# Shaping a nanobody against an AMP-binding enzyme domain

A phenylalanine sits on a helix among glutamates, a serine and a glutamine, an oily ring in a largely polar neighbourhood. It marks our site on the target, an AMP-binding enzyme C-terminal domain-containing protein from a Hydrogenedentes bacterium.

Here is the target: MSYKVIEETLLKHPDVVEVCAIAVPKPSKEREAKAFVVLREGRKATAEELKEFLCSQVNGLSEKVEVQVIDELPKSSTGAVLRRELVKLC

And here is the starting nanobody: QVQLVESGGGLVQAGGSLRLSCAASGSISNVKAVGWYRQAPGKQRELVAAIFRSGWILYADSVKGRFTLSRDNAKNTVYLQMNSLKPEDTAVYYCNVAAYYQYWGQGTQVTVSS

The predicted pose of the binder on its target:
């Protein structure tokens, strides 16, 4: 599972400003990774549309990737994304 | 295998219109996405507009309100109506079909003079 490919692909969507993709704690055949997406202000892309966009760009990846739209990525005082906080949302 | 043939490009003055067509050699009714990308010299290829399998349409911000994507499944053809053209729209426009494989047309040049 290439989390960088997931992130880079979703960032090509015009509504998307930030993405962080992580491995889910208890993966299944339909859920190996989860991508957390922050949209540009005023944008309305849904998780389903973002997953369909991902599917259109990369073969065999989207079936195993859940997408969630969130208001902001959790970050440390230095600006690093707190992946542990994202795991709690899986 | 799907072959894609673009047509309708050319030279047009700013404010003008062009209609691009993309004829597919096979069915495009159940593909993941179909649409248009463009690439200007020195820039990355960018999405212009696409129709996805569920029926929703995505437009690049720079073309919203000026370009209209449509599809005729009976003719296996995708159209891009480009109105209010700007010099910044100058690029090679590529038809794209995303199915099991990605299929691309040869590209058609659109040049918008000021």
């Amino acid at each position: 599972m290439s989390y960088k490919v997931i992130e880079e692909t979703l960032l090509k969507h015009p509504d998307v400003v930030e993405v962080c993709a992580i491995a889910v704690p208890k993966p299944s055949k339909e859920r190996e990774a989860k991508a957390f997406v922050v949209l540009r202000e005023g944008r309305k892309a849904t998780a389903e549309e973002l997953k369909e966009f991902l599917c259109s760009q990369v073969n065999g990846l989207s079936e195993k990737v859940e997408v969630q739209v969130i208001d902001e990525l959790p970050k440390s005082s230095t600006g690093a994304v707190l992946r542990r906080e994202l795991v709690k949302l899986c | 295998q799907v072959q894609l043939v673009e047509s309708g490009g050319g030279l047009v003055q700013a404010g003008g219109s062009l209609r691009l067509s993309c004829a597919a050699s096979g069915s495009i009714s159940n593909v993941k996405a179909v649409g248009w990308y463009r690439q200007a010299p020195g820039k990355q290829r960018e999405l212009v507009a696409a129709i996805f399998r569920s029926g929703w349409i995505l437009y690049a911000d720079s073309v919203k309100g000026r370009f209209t994507l449509s599809r005729d499944n009976a003719k296996n053809t995708v159209y891009l109506q480009m109105n209010s053209l700007k010099p910044e729209d100058t690029a090679v426009y590529y038809c794209n079909v995303a199915a099991y494989y990605q299929y691309w047309g040869q590209g058609t040049q659109v040049t918008v003079s000021s």

That ring is target Phe53. The binder's CDR2 loop lies against its helix and reaches target His13 and Pro14, while CDR1 and CDR3 meet the stretch around target Ser56 and Asn59. All structures and binding effects here are computed estimates that only experiments could confirm.

Each variant is built on the running best and compared with it. Swapped residues are always the binder's, and the residues they touch are the target's.

1. We begin with methionine in place of Arg53, leucine in place of Trp56 and threonine in place of Tyr59. Arg53's backbone hydrogen-bonds to Glu52, Trp56 rests against Glu49, and Tyr59 grazes Pro14. Predicted affinity decreases sharply. No reliable binding position emerges, so contacts cannot tell us why.

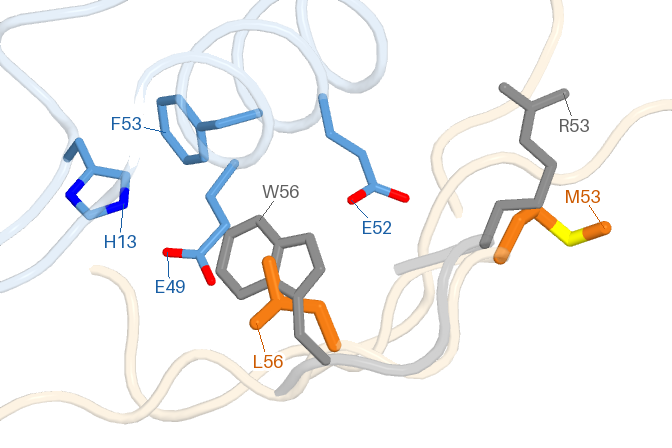
Binder Leu56 and Met53 (orange) replace tryptophan and arginine (gray) near target Glu49 and Glu52 (blue). Dashes in these pictures mark polar contacts in a single prediction; the text follows the consensus of the predictions, so the two can differ.

2. Next come aspartate in place of Lys32, valine in place of Ala33 and methionine in place of Phe52. Lys32 hydrogen-bonds to Asn59 and the Cys55 backbone, Ala33 brushes Ser56, and Phe52 covers Glu52, Phe53 and Ser56. This is expected to hurt badly. The geometry is uncertain, but aspartate cannot donate lysine's hydrogen bonds, which may contribute.

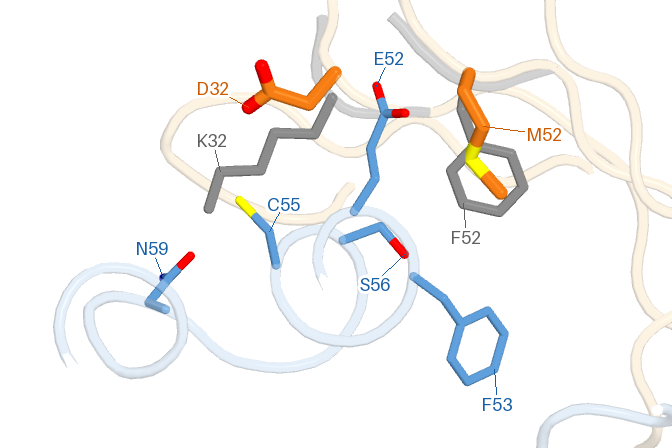
Swaps to Asp32 and Met52, overlaid near target Phe53 and Cys55.

3. Consider tyrosine in place of both Phe52 and Trp56, with serine in place of Ala99. The old rings lie along the helix, and Ala99 grazes Asn59. Predicted affinity increases greatly, and this becomes the running best. Both tyrosines preserve the packing, Ser99 stays peripheral, and Tyr56 adds a hydrogen bond to target His13. That bond plausibly helps, though no swap is isolated.

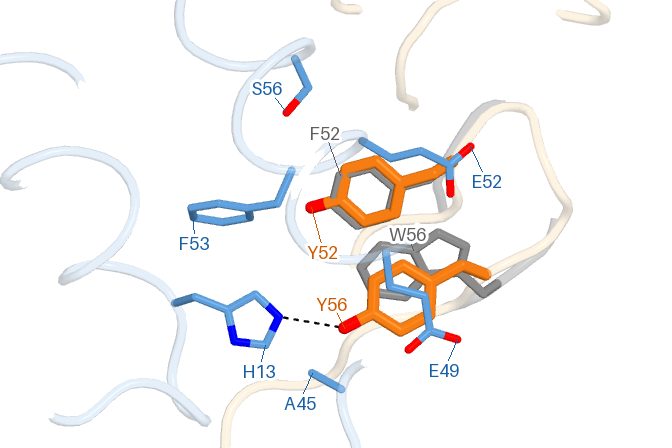
Swaps to Tyr52 and Tyr56, beside target His13, Glu49 and Phe53.

4. Now take valine in place of Lys32, methionine in place of Tyr52 and arginine in place of Tyr100. The first two positions meet Ser56, while Tyr100's backbone bonds to Asn59. Predicted affinity decreases steeply. Without a dependable structure, we can only suspect lost packing and lost lysine bonds.

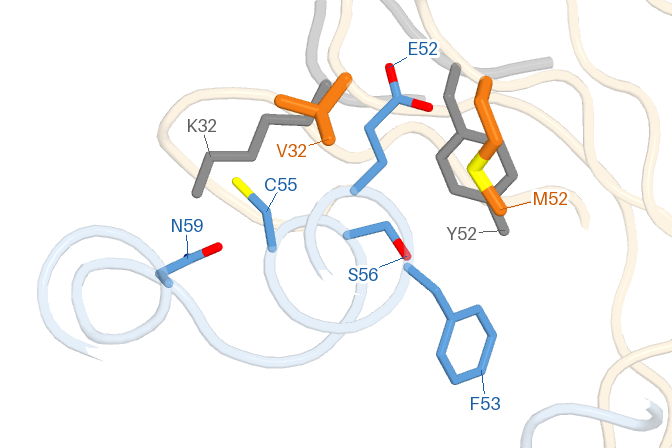
Swaps to Val32 and Met52, near target Phe53 and Ser56.

5. Here we have phenylalanine in place of Lys32, asparagine in place of Tyr52 and tyrosine in place of Gln102. All three originals contact Ser56, with Gln102 bonding to its backbone. The combination is expected to hurt greatly. Placement is unresolved, though disrupted contacts around that serine seem a reasonable explanation.

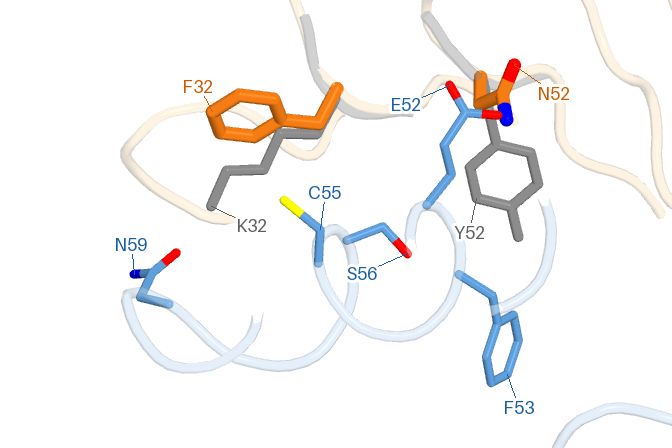
Swaps to Phe32 and Asn52, overlaid near target Cys55 and Ser56.

6. This variant puts arginine in place of Ala33, which skims Ser56, and leucine in place of Tyr56, which links His13 and Glu49. We see a large decrease in predicted affinity. New contacts are uncertain, but leucine lacks the bonding hydroxyl and arginine may crowd the helix.

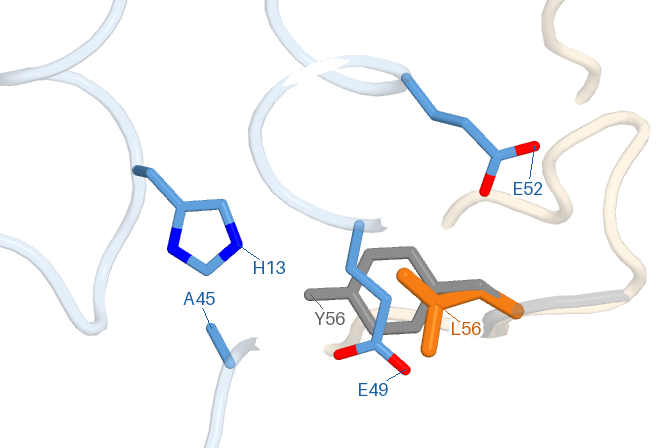
The swap to Leu56, overlaid near target His13 and Glu49.

7. Try histidine in place of Tyr56, the partner of His13, and valine in place of Leu58, which nestles against His13, Pro14 and Phe53. Predicted affinity decreases heavily, leaving no trustworthy pose. Both replacements are shorter and perhaps fail to reach their partners.

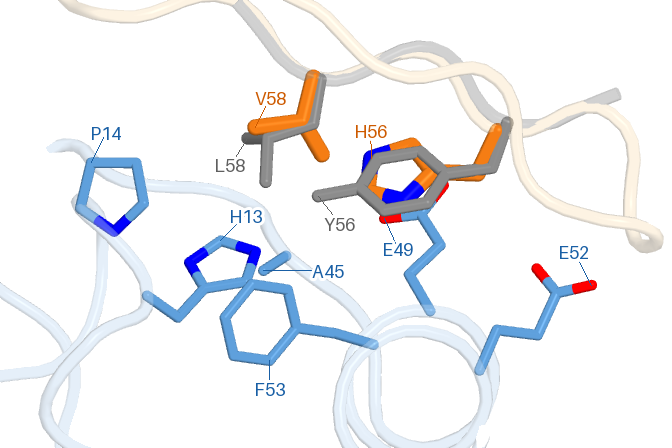
Swaps to His56 and Val58, overlaid near target His13, Pro14 and Phe53.

8. At those same contacts around His13, we put tryptophan in place of Tyr56 and serine in place of Leu58. The pair is expected to hurt severely, and the arrangement is unclear. The starting interface accommodates tryptophan, so suspicion leans toward serine, a small polar residue facing nonpolar rings.

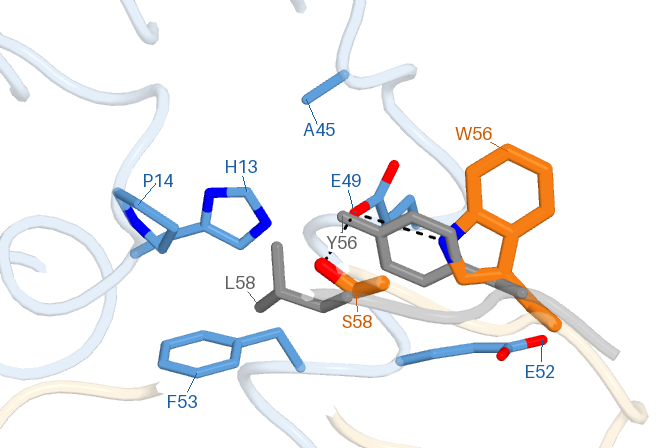
Swaps to Trp56 and Ser58, near target His13, Pro14 and Glu49.

9. Next is valine in place of Lys32, which lies against Cys55 and Ser56, with isoleucine in place of Tyr52, which meets Phe53. Predicted affinity decreases sharply. The model settles on no clear complex, and branched aliphatic groups may be poor substitutes for a long amine and a flat ring.

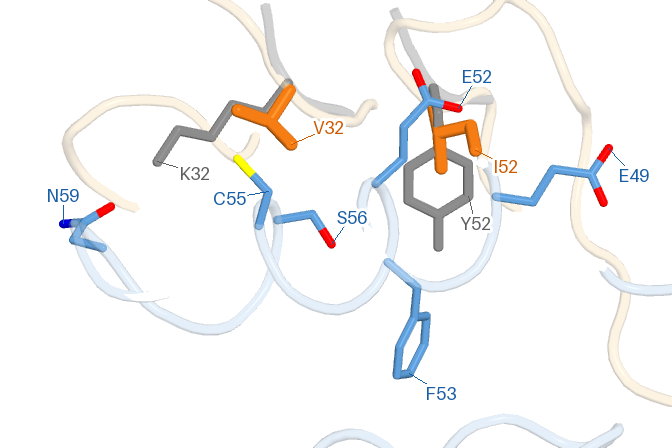
Swaps to Val32 and Ile52, overlaid near target Phe53 and Cys55.

10. Now comes tryptophan in place of Arg53, which in the running best only grazes Glu52, and leucine in place of Tyr100, whose backbone bonds to Asn59. These swaps are expected to hurt greatly. The binder cannot be placed reliably, and the old contacts do not explain the loss.

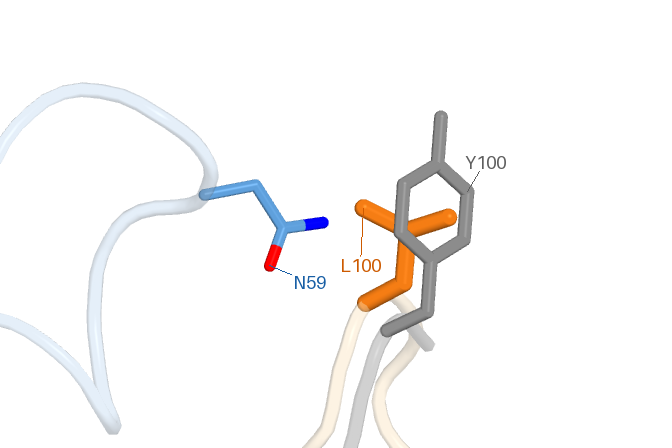
The swap to Leu100, overlaid near target Asn59.

11. Take glycine in place of Ala33, lightly touching Ser56, and isoleucine in place of Tyr56, against His13 and Glu49. The decrease in predicted affinity is large, and the structure doubtful. Isoleucine cannot keep the His13 bond, and glycine may loosen the backbone.

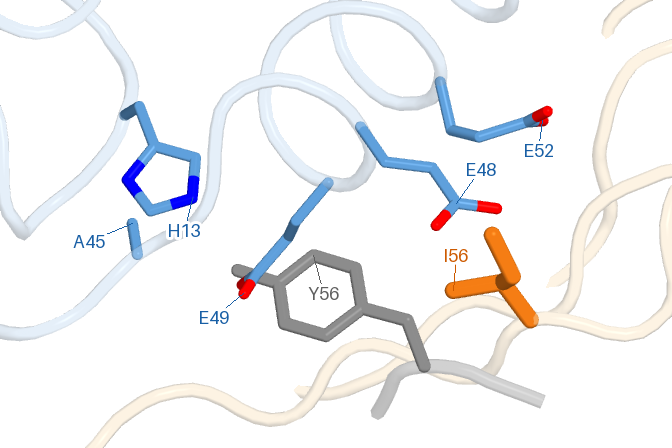
The swap to Ile56, near target His13 and Glu49.

12. We move to lysine in place of Arg53, at the edge of Glu52, and asparagine in place of Tyr56, bonded to His13. Predicted affinity decreases steeply, with no clear pose to inspect. Lysine conserves the charge, so asparagine's short reach seems the likelier problem.

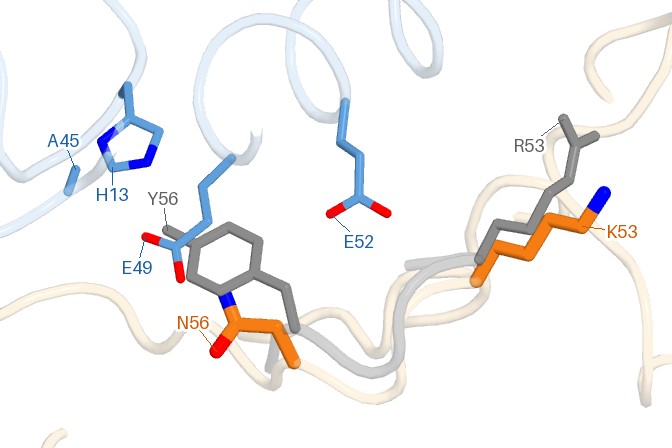
Swaps to Asn56 and Lys53, near target His13, Glu49 and Glu52.

13. Consider alanine in place of Tyr52, which spans Glu52, Phe53 and Ser56, plus threonine in place of Ser99, which brushes Asn59. This is expected to hurt badly. The new contacts are unresolved, but removing the ring probably leaves a gap over the helix.

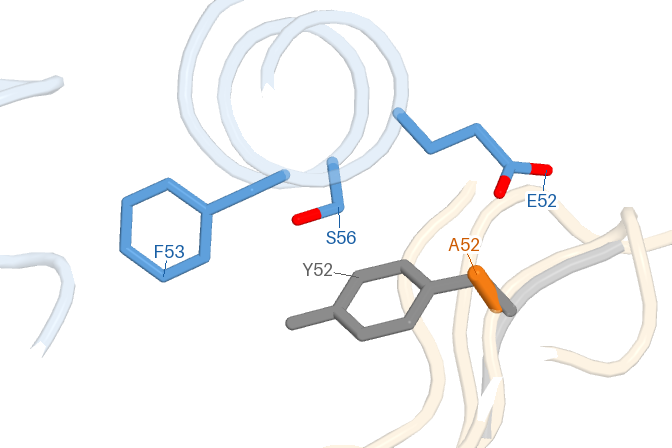
The swap to Ala52, overlaid near target Glu52, Phe53 and Ser56.

14. Here is valine in place of Tyr52, against Phe53, with arginine in place of Tyr100, the backbone partner of Asn59. Predicted affinity decreases greatly. No credible complex results, perhaps because valine covers too little surface, though arginine may share the blame.

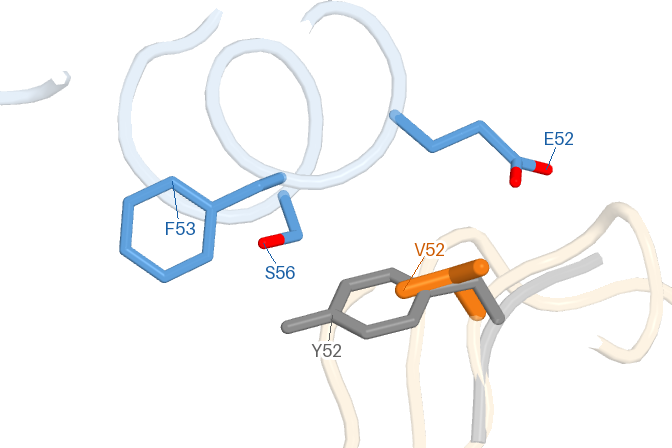
The swap to Val52, overlaid near target Glu52, Phe53 and Ser56.

15. The same positions, facing Phe53 and Asn59, now receive phenylalanine in place of Tyr52 and glutamate in place of Tyr100. Predicted affinity increases, and both swaps enter the running best. Phe52 keeps the packing, suggesting the hydroxyl is dispensable, and Glu100 keeps the backbone bond. These unchanged contacts neither explain the gain nor show which swap supplies it.

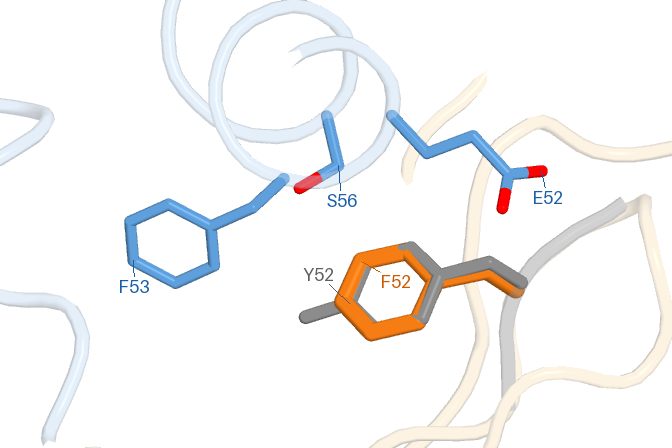
The swap to Phe52, beside target Glu52, Phe53 and Ser56.

16. Next are isoleucine in place of Ala33, valine in place of Phe52 and histidine in place of Arg53. Phe52 covers the helix, while the others skim Ser56 and Glu52. Together they are expected to hurt severely. Placement is uncertain, and the missing ring is again a suspect.

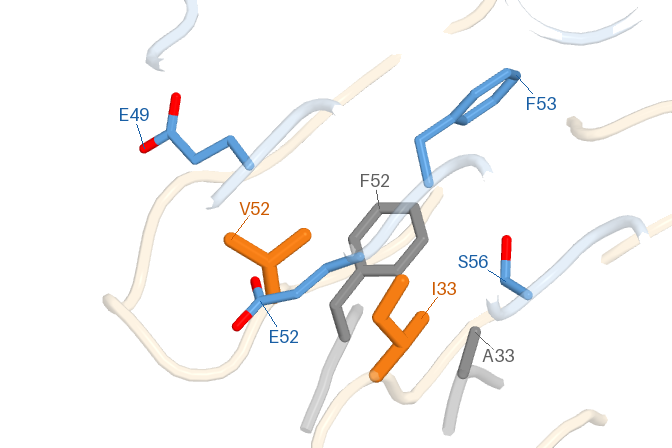
Swaps to Val52 and Ile33, near target Phe53 and Ser56.

17. Try histidine in place of Ser54, which bonds to Glu52 through backbone and side chain, and lysine in place of Leu58, against Pro14 and Phe53. Predicted affinity decreases sharply. Lacking a firm structure, we may guess that histidine disturbs the bonding or that lysine buries a charge.

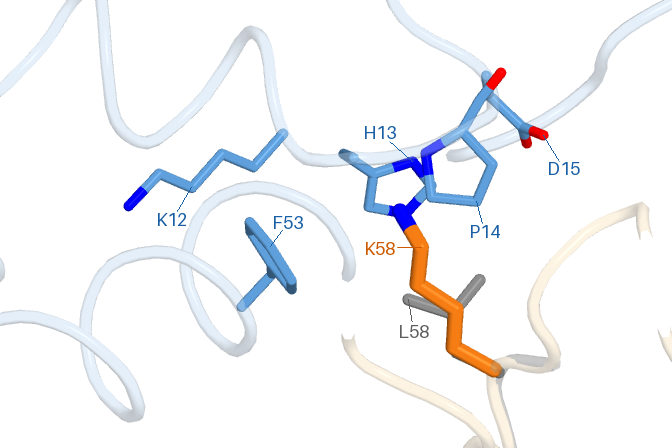
The swap to Lys58, overlaid near target His13, Pro14 and Phe53.

18. This variant has threonine in place of Arg53, phenylalanine in place of Leu58 and alanine in place of Ser99. Leu58 fits against His13, Pro14 and Phe53, while the others graze Glu52 and Asn59. The set is expected to hurt greatly and yields no dependable pose. Phenylalanine may be too bulky here, although it is not tested alone.

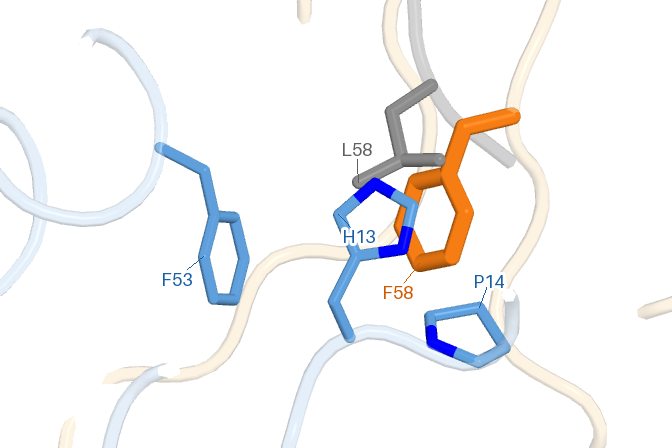
The swap to Phe58, near target His13, Pro14 and Phe53.

The overall best is variant 15: QVQLVESGGGLVQAGGSLRLSCAASGSISNVKAVGWYRQAPGKQRELVAAIFRSGYILYADSVKGRFTLSRDNAKNTVYLQMNSLKPEDTAVYYCNVASEYQYWGQGTQVTVSS

It differs from the start by Tyr56, Ser99 and Glu100. Its predicted affinity is much higher, and its interface is modelled with confidence.

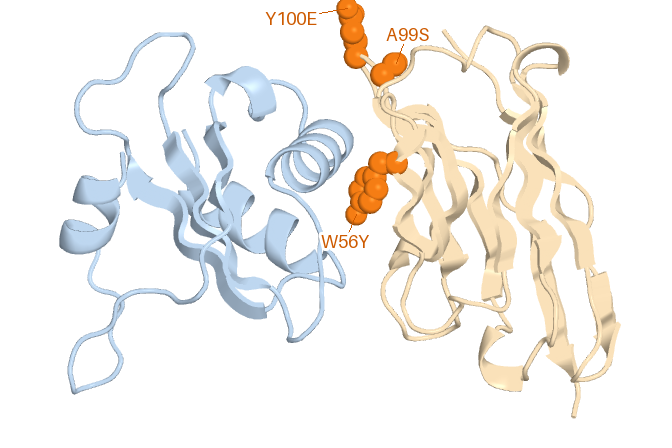
The final complex, with the target pale blue, the binder pale orange and the changed side chains as orange spheres.

So what does this target want? The predictions favor an aromatic ring at binder position 52 over target Phe53, a tyrosine at 56 that rests on Glu49 and bonds to His13, and a medium-sized nonpolar leucine at 58 against Pro14 and Phe53. Around them, the best model keeps hydrogen bonds from binder Ser54, Tyr37 and Gln102 to target Glu52, Gln57 and the Ser56 backbone, respectively. Binder Lys32 still lies against target Cys55 and Ser56, though without its earlier hydrogen bonds. Binder position 100 holds target Asn59 through its backbone and accepts glutamate.

The predictions argue against removing the rings at binder positions 52 and 56, replacing Lys32, or changing the size or polarity of Leu58. Because every variant combines swaps, these are patterns rather than separate verdicts on each residue.